Tuning a nanobody against an archaeal thymidylate kinase

Target, a probable thymidylate kinase from Thermoproteaceae: MAFVAIEGIDGSGKSTVISLLEKKLPRVYATREPSSGPIGRLIKEWALKGGSVDPHVDALLFAADRIEHYKREIEPRVREGYIVISERYIESSIAYQGAAGVSREFVKYINSLVPKPDLTIILDVDPSIAEARIRQRGGAEKYEYLSFLRKVREIYLARAAEEGYPVIDASRRPEEVAADVAELIKRVVRFK

Starting nanobody (VHH): QVQLVESGGGSVQPGESLRLSCQASGRTIRYYSMAWYRQAPGKQRELVARISSDGDTTYGDSAWGRFTISRDNTRNTVYLQMTSLNVEDTAVYYCNGVRPNTLLPGEVNSYWGRGTQVTVSS

Folding the sequences together gives this model.
Amino acid sequence: MAFVAIEGIDGSGKSTVISLLEKKLPRVYATREPSSGPIGRLIKEWALKGGSVDPHVDALLFAADRIEHYKREIEPRVREGYIVISERYIESSIAYQGAAGVSREFVKYINSLVPKPDLTIILDVDPSIAEARIRQRGGAEKYEYLSFLRKVREIYLARAAEEGYPVIDASRRPEEVAADVAELIKRVVRFK
Amino acid sequence: QVQLVESGGGSVQPGESLRLSCQASGRTIRYYSMAWYRQAPGKQRELVARISSDGDTTYGDSAWGRFTISRDNTRNTVYLQMTSLNVEDTAVYYCNGVRPNTLLPGEVNSYWGRGTQVTVSS
Repeated sequence: MAFVAIEGIDGSGKSTVISLLEKKLPRVYATREPSSGPIGRLIKEWALKGGSVDPHVDALLFAADRIEHYKREIEPRVREGYIVISERYIESSIAYQGAAGVSREFVKYINSLVPKPDLTIILDVDPSIAEARIRQRGGAEKYEYLSFLRKVREIYLARAAEEGYPVIDASRRPEEVAADVAELIKRVVRFK
Repeated sequence: QVQLVESGGGSVQPGESLRLSCQASGRTIRYYSMAWYRQAPGKQRELVARISSDGDTTYGDSAWGRFTISRDNTRNTVYLQMTSLNVEDTAVYYCNGVRPNTLLPGEVNSYWGRGTQVTVSS
């Protein structure tokens, strides 16, 4: 049926919005990256624990996990007539690895083996609001986290301008955000 | 698993200078925000200076005009040049490295050295 990616910085409400979409739309298959597959588990259990030494390793691991995720999970459900909604996809790699110093050209190239979604939606929120939604950090860690999230947000917005992705104000109530997202998804499904 | 080792501390007279070094191993610091913090007896740990991966610097109130942070990514080292030292600068100085997790929300990799003692006394 359709493949949709929901993108945004940490704390933008993606998970909550997707849960609401499962109630608003028929035949939704919700998924996320890193996936639950072996490469996704490696990312979560090793790279997140400080195992990787270079953000290019992170970029390659996400790209590899994405190929497996698409082929094993996303593509089959689209063929079965689901609206597949992925929390994070290619744009997350461009934004997060880009903010970490990996070139956009490299990230795009290593992700060239998977297709673009039918729709990519950016949930936009001020990083200070997003951080407050997650949890408090110590001074040094909080400062660097907010600085990093500001870089990520800038890349998301630049990508949205370049590609024509809808940008939705995610500072609003989750029900309002989910309603706007549902309408965008219905348009894409109707044209298919 | 960045290992950070500080050096260059010691005892000096008021008005003298010291240069602290922080040698990193295990990983390149190229992608890290690096900082110096200090903790005097009976006080909270406070920021002295910070330098981002891009080279942007931020100084704590106690350090401005007297201290300079710098980094040498090829030597994997961060420096703190301290001038015009006074007794209030007596503290343990700690090197800190922070790399936000680029993979999932809420994960930030933060690393600390053991510290080096700076004592300023007449």

The site was mostly helical. The nanobody's CDR3 lay against target Leu48, Asp58, Phe62 and Phe148, CDR1 reached the target stretch from Gly50 to Pro55, and CDR1 and CDR2 both met target Glu144. All structures and binding outcomes here were computed, and none was measured. Numbering runs sequentially along each chain, without an antibody scheme. Each step made substitutions in the baseline, the best nanobody up to that point.

Step 1, p.Val98Pro/p.Leu103Val, ranked far worse than the start, and no reliable complex emerged. Val98 had rested on target Glu144, and Leu103 on target Ile43, Ala47, Asp58 and Phe62. Proline may have distorted the base of CDR3, or the shorter valine may have fallen short of that largely hydrophobic patch.

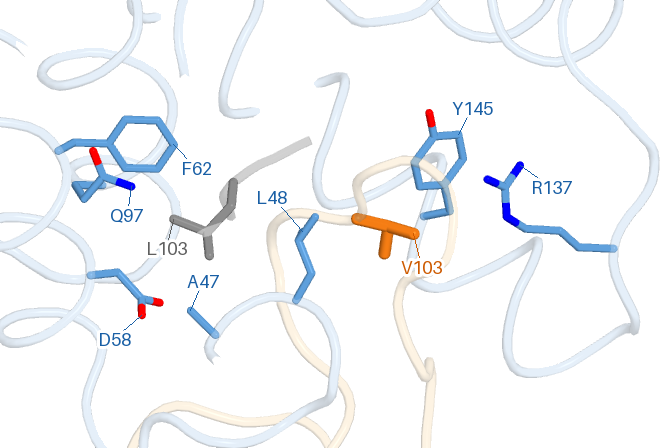
p.Leu103Val laid onto the earlier pose near target Leu48, Asp58 and Phe62, with the old side chain gray, the new one orange and target residues blue. Here and below, any dashes link polar atoms that lie close in one sampled model; the text goes by what most predictions agree on, which may be fewer bonds.

Step 2, p.Thr28Ser/p.Val98Ala/p.Arg99Ala/p.Asn109Asp, also ranked far worse, with no trustworthy placement. Thr28 and Asn109 had only grazed the target. Likelier causes were the alanines, which removed Arg99's salt bridge to target Asp58 and trimmed the side chain lying on target Glu144.

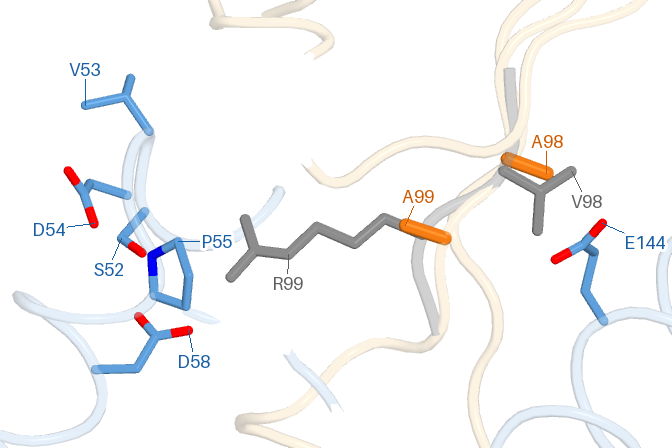
p.Arg99Ala and p.Val98Ala with target Asp58 and Glu144.

Step 3, p.Thr102Ala/p.Leu104Glu, ranked better and became the baseline. Thr102 had hydrogen-bonded to target Asp58 and Gln97, whereas alanine just brushed target Tyr96, Tyr145 and Phe148. Position 104 left target Leu48 for light contact with target Asp10 and Tyr145, and nanobody Pro105 settled against that tyrosine. The loop seemed to have reseated, but the contacts did not explain the gain.

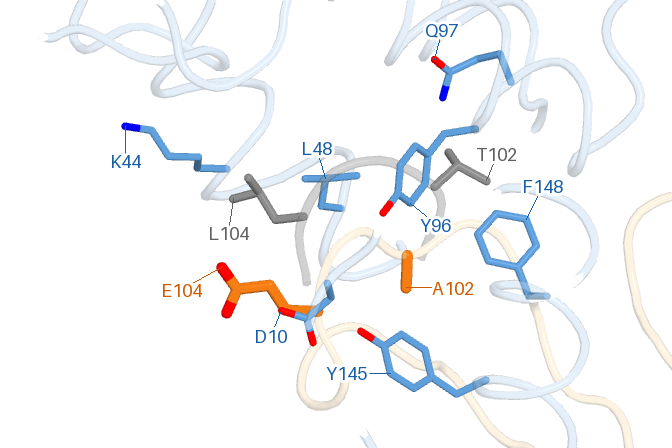
p.Thr102Ala and p.Leu104Glu among target Asp10, Leu48, Gln97 and Phe148.

Step 4, p.Tyr31Phe/p.Ser33His/p.Leu103Ile, ranked far below this baseline and could not be docked with confidence. Tyr31 had lain on target Asp54 and Pro55, Ser33 had hydrogen-bonded to target Glu144, and Leu103 now occupied a pocket lined by target Pro34, Leu48, Phe62, Arg88 and Tyr96. A missing hydroxyl, a bulky histidine or isoleucine's different branching could each have been responsible.

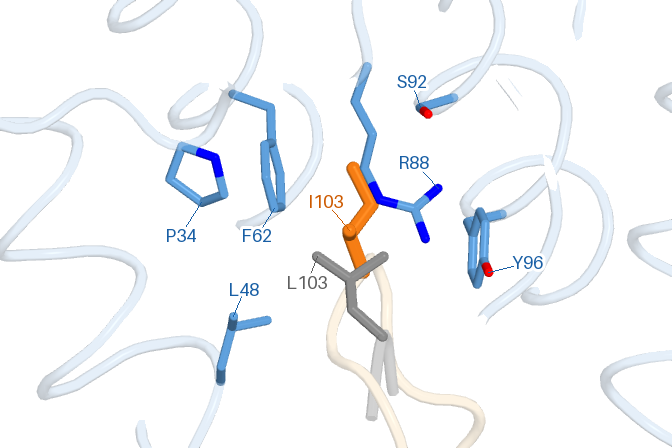
p.Leu103Ile with target Leu48, Phe62, Arg88 and Tyr96.

In step 5, p.Tyr31Gly/p.Ser33Leu/p.Glu107Asp ranked far worse, again without a credible pose. Glycine removed the ring covering target Pro55, leucine could not replace serine's hydrogen bond to target Glu144, and aspartate shortened a side chain that had touched target Leu48. Their separate costs were unknown.

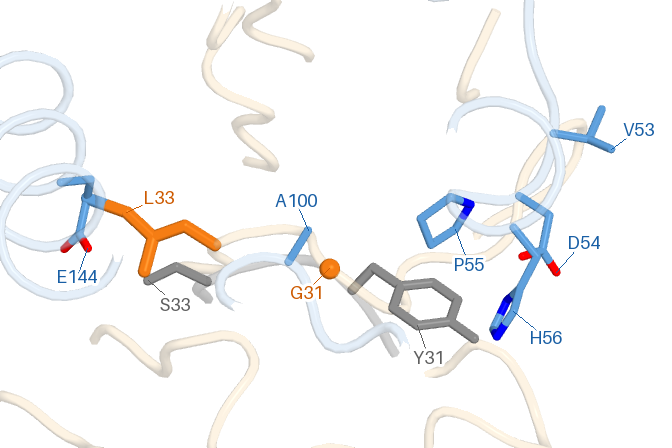
p.Tyr31Gly and p.Ser33Leu with target Asp54, Pro55 and Glu144.

Step 6, p.Tyr31Phe/p.Pro105Gln/p.Ser110His, ranked far worse too, leaving the binding mode uncertain. Besides removing Tyr31's hydroxyl, it replaced a proline that had sat against target Ile134 and Tyr145, and put a large ring where Ser110 had hydrogen-bonded to target Glu141.

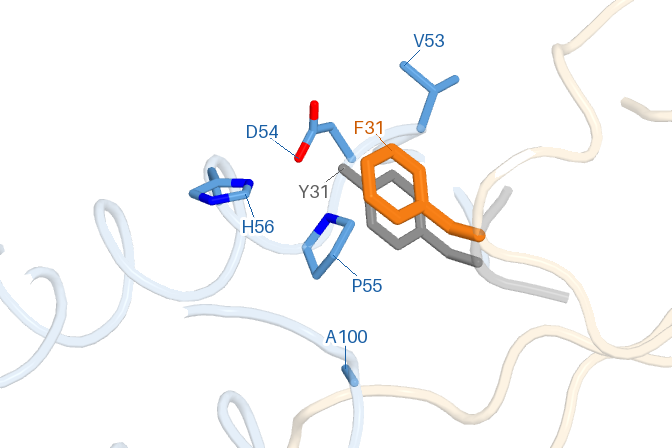
p.Tyr31Phe beside target Asp54, Pro55 and His56.

Step 7 was p.Leu103Arg alone, which ranked worse. Arginine kept contact with target Phe62, Arg88 and Tyr96 and added hydrogen bonds to target Gln97 and the Ser92 backbone. However, its charge came close to target Arg66, and nanobody Asp54 lost its salt bridge to target Lys151. In this background, those costs apparently outweighed the new bonds.

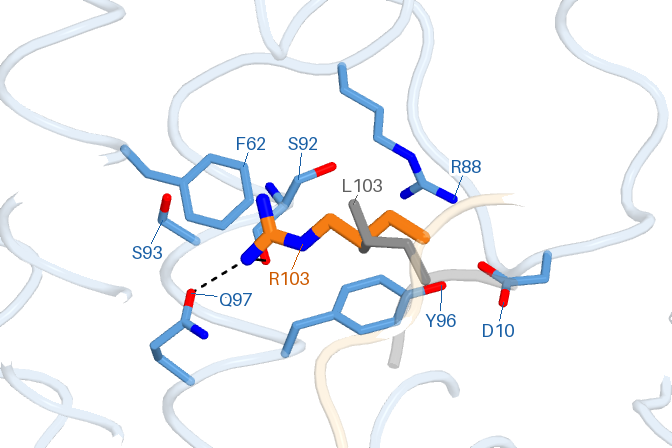
p.Leu103Arg among target Phe62, Ser92, Tyr96 and Gln97.

With p.Asn101Ile in step 8, the design ranked far worse. Asn101 had been donating a hydrogen bond to target Asp58, while isoleucine merely leaned on target Leu48, and Pro105 slipped off target Tyr145. The position probably needed a polar partner for the target.

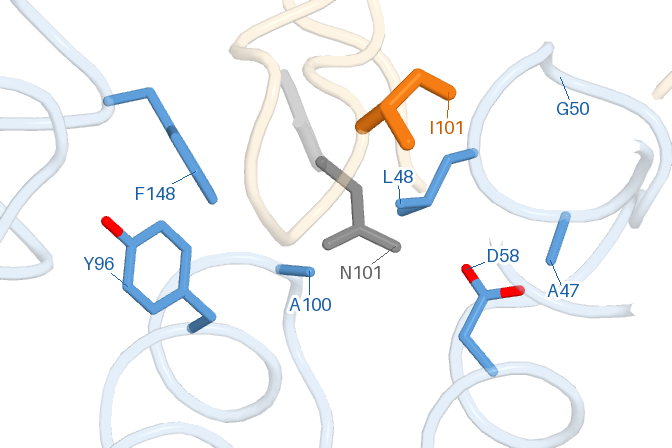
p.Asn101Ile near target Leu48 and Asp58.

Step 9, p.Ser53Asn/p.Pro100Val/p.Leu103Arg/p.Val108Ile, ranked better and replaced the baseline. Arg103 made the same hydrogen bonds as in step 7 and still faced positive charge, so the three accompanying substitutions evidently made the difference, though none was isolated. Proline at 100 had contacted target Phe148, and valine spread across target Glu144 and Tyr145 as well. Ile108 lay along target Arg137, Glu141 and Tyr145, giving up a backbone hydrogen bond to the arginine, and Asn53 came within grazing distance of target Ala100. Elsewhere, Glu104 bonded to the target Gly11 backbone and Tyr31 to target Asp54.

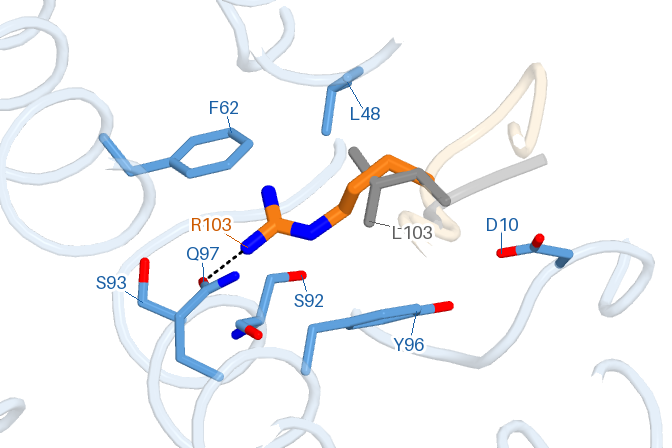
p.Leu103Arg with target Leu48, Phe62, Ser92, Tyr96 and Gln97.

The single substitution of step 10, p.Pro105Glu, ranked better and was kept. Neither residue touched the target consistently, and Glu104 lost its bond to target Gly11, so the contacts offered no explanation.

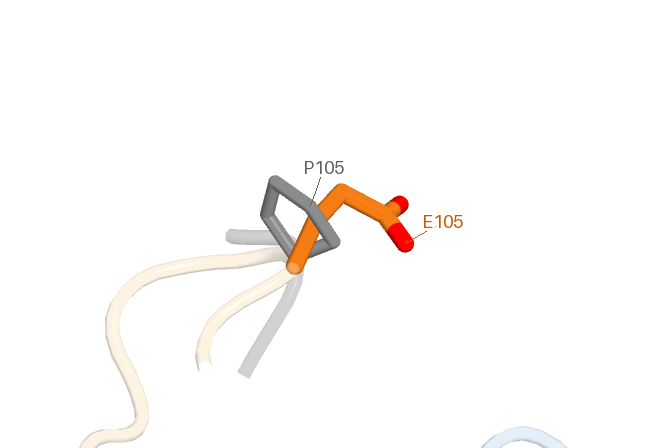
p.Pro105Glu, with no target residue close enough to draw.

Step 11, p.Val98Ile/p.Glu107Leu/p.Asn109Leu, ranked better and was carried forward. The larger Ile98 extended its contact from target Glu144 to Ala140 and Glu141, plausibly filling space along that helix. Leu107 stayed on target Lys49 but lost a backbone hydrogen bond to target Leu48, and Leu109 made no lasting contact. Nanobody Trp112 gained a hydrogen bond to target Glu141 and Tyr31 reached target His56, while Arg27 released the backbone of target Gly50 and Ser52.

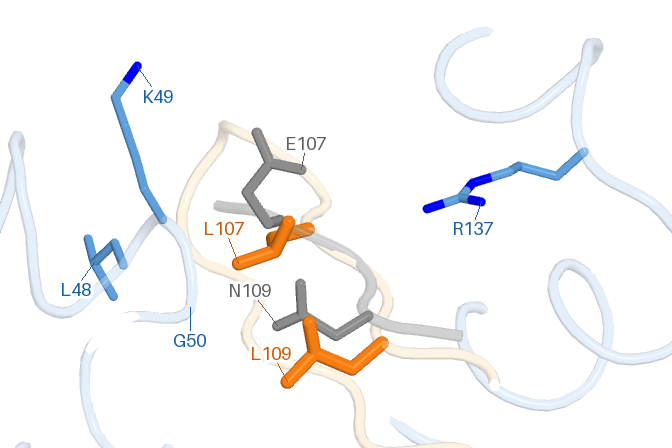
p.Glu107Leu and p.Asn109Leu near target Leu48, Lys49 and Gly50.

Step 12, p.Ala102Leu, ranked far worse. Alanine had tucked against target Phe148. Leucine also pressed on target Asp58, Gln97 and Ala100, and nanobody Glu104 lost a salt bridge it had by then formed with target Arg88. The extra bulk probably displaced the loop and put grease against polar groups.

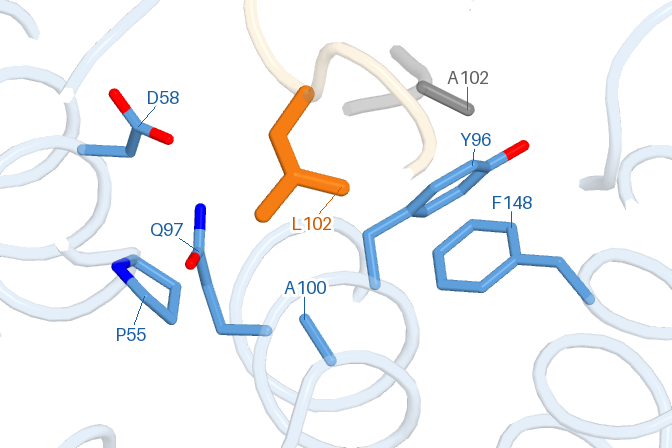
p.Ala102Leu among target Asp58, Gln97 and Phe148, with the old binder laid onto the new pose.

For step 13, p.Tyr31Glu/p.Arg103Ile/p.Glu104Asn, the ranking was far worse. Glu31 kept only target Pro55, losing tyrosine's contact with target Asp54 and hydrogen bond to target His56. Ile103 stayed in the pocket but could not bond to target Ser92 or Gln97. Glu104 had been salt-bridged to target Lys14, Arg88 and Arg133, and neutral asparagine offered that cluster only a hydrogen bond to Arg88. All three losses plausibly contributed.

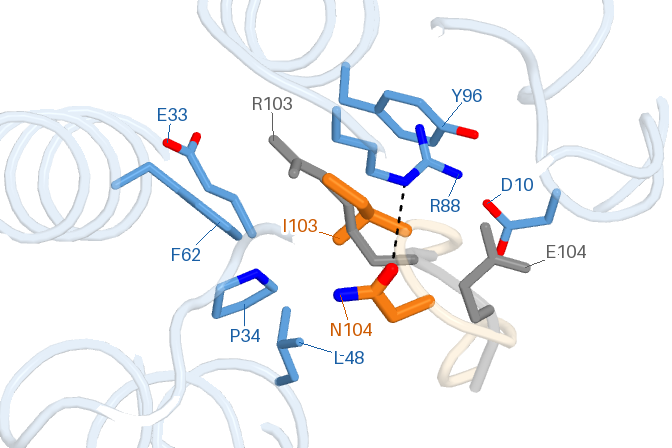
p.Arg103Ile and p.Glu104Asn with target Asp10, Phe62, Arg88 and Tyr96.

Step 14, p.Arg103Glu/p.Glu104Arg/p.Leu107Phe, ranked worse than the baseline. Glu103 remained against target Phe62 and Tyr96 and made a backbone hydrogen bond to target Arg88, but arginine's bonds to target Ser92 and Gln97 were gone. Arg104 hardly met the target, as might be expected of a positive charge facing a basic cluster. Phe107 added contact with target Leu48, and Arg27 regained its backbone bonds, evidently without compensating.

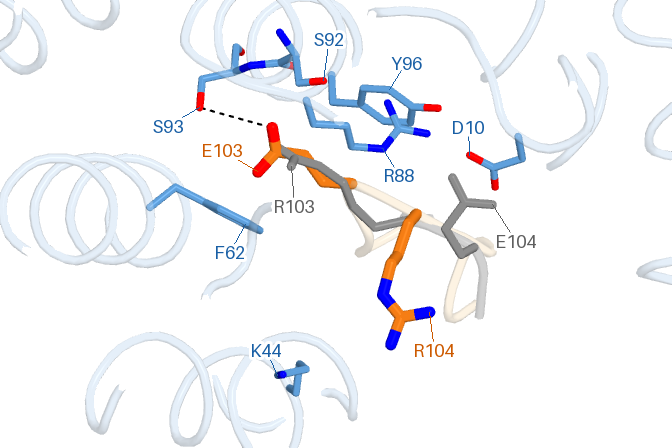
p.Arg103Glu and p.Glu104Arg with target Asp10, Phe62, Arg88 and Tyr96.

Step 15, p.Arg99Ser, ranked far worse. Arginine had salt-bridged target Asp58 and hydrogen-bonded to the target Ser52 backbone, and the short serine reached neither. Nanobody Asn101 and Trp112 also lost contacts, suggesting that Arg99 had anchored the whole loop.

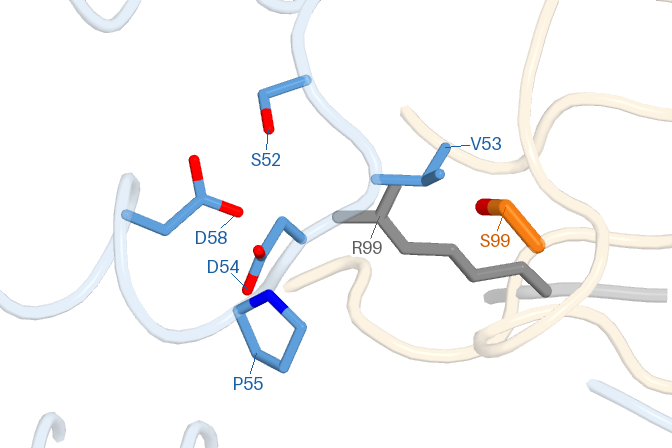
p.Arg99Ser near target Ser52 and Asp58.

The best design was therefore the one from step 11, combining the substitutions of steps 3, 9, 10 and 11. It ranked far better than the start, with a confidently predicted interface.

Final nanobody: QVQLVESGGGSVQPGESLRLSCQASGRTIRYYSMAWYRQAPGKQRELVARISNDGDTTYGDSAWGRFTISRDNTRNTVYLQMTSLNVEDTAVYYCNGIRVNAREEGLILSYWGRGTQVTVSS

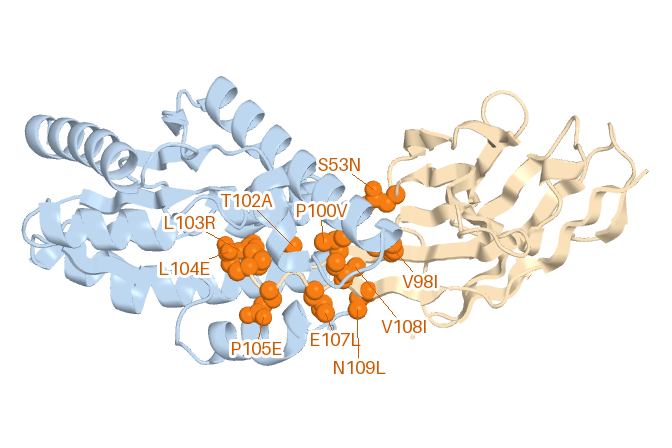
The whole final complex, with the target pale blue, the nanobody pale orange and side chains that differ from the start as orange spheres.

For this target, the predictions favored a CDR3 with a long positive side chain at 99 for target Asp58, a polar amide at 101, and a small residue at 102 against target Phe148. Those three preferences had support from single substitutions, as did glutamate over proline at 105, for reasons that stayed unclear. Combined substitutions pointed to an acid at 104 for target Lys14, Arg88 and Arg133, and to branched hydrophobic residues at 98, 100 and 108 along the target surface from Ala140 to Phe148. Position 103 suited a long side chain against target Phe62 and Tyr96, with arginine's bonds to target Ser92 and Gln97 paying off only alongside other changes.

The predictions also favored keeping Tyr31 on target Pro55 and the serines at 33 and 110 beside target Glu144 and Glu141, although none was varied alone. They argued against shortening 99, making 101 hydrophobic, putting bulk at 102 and, less certainly, placing valine or isoleucine at 103 or removing the negative charge at 104.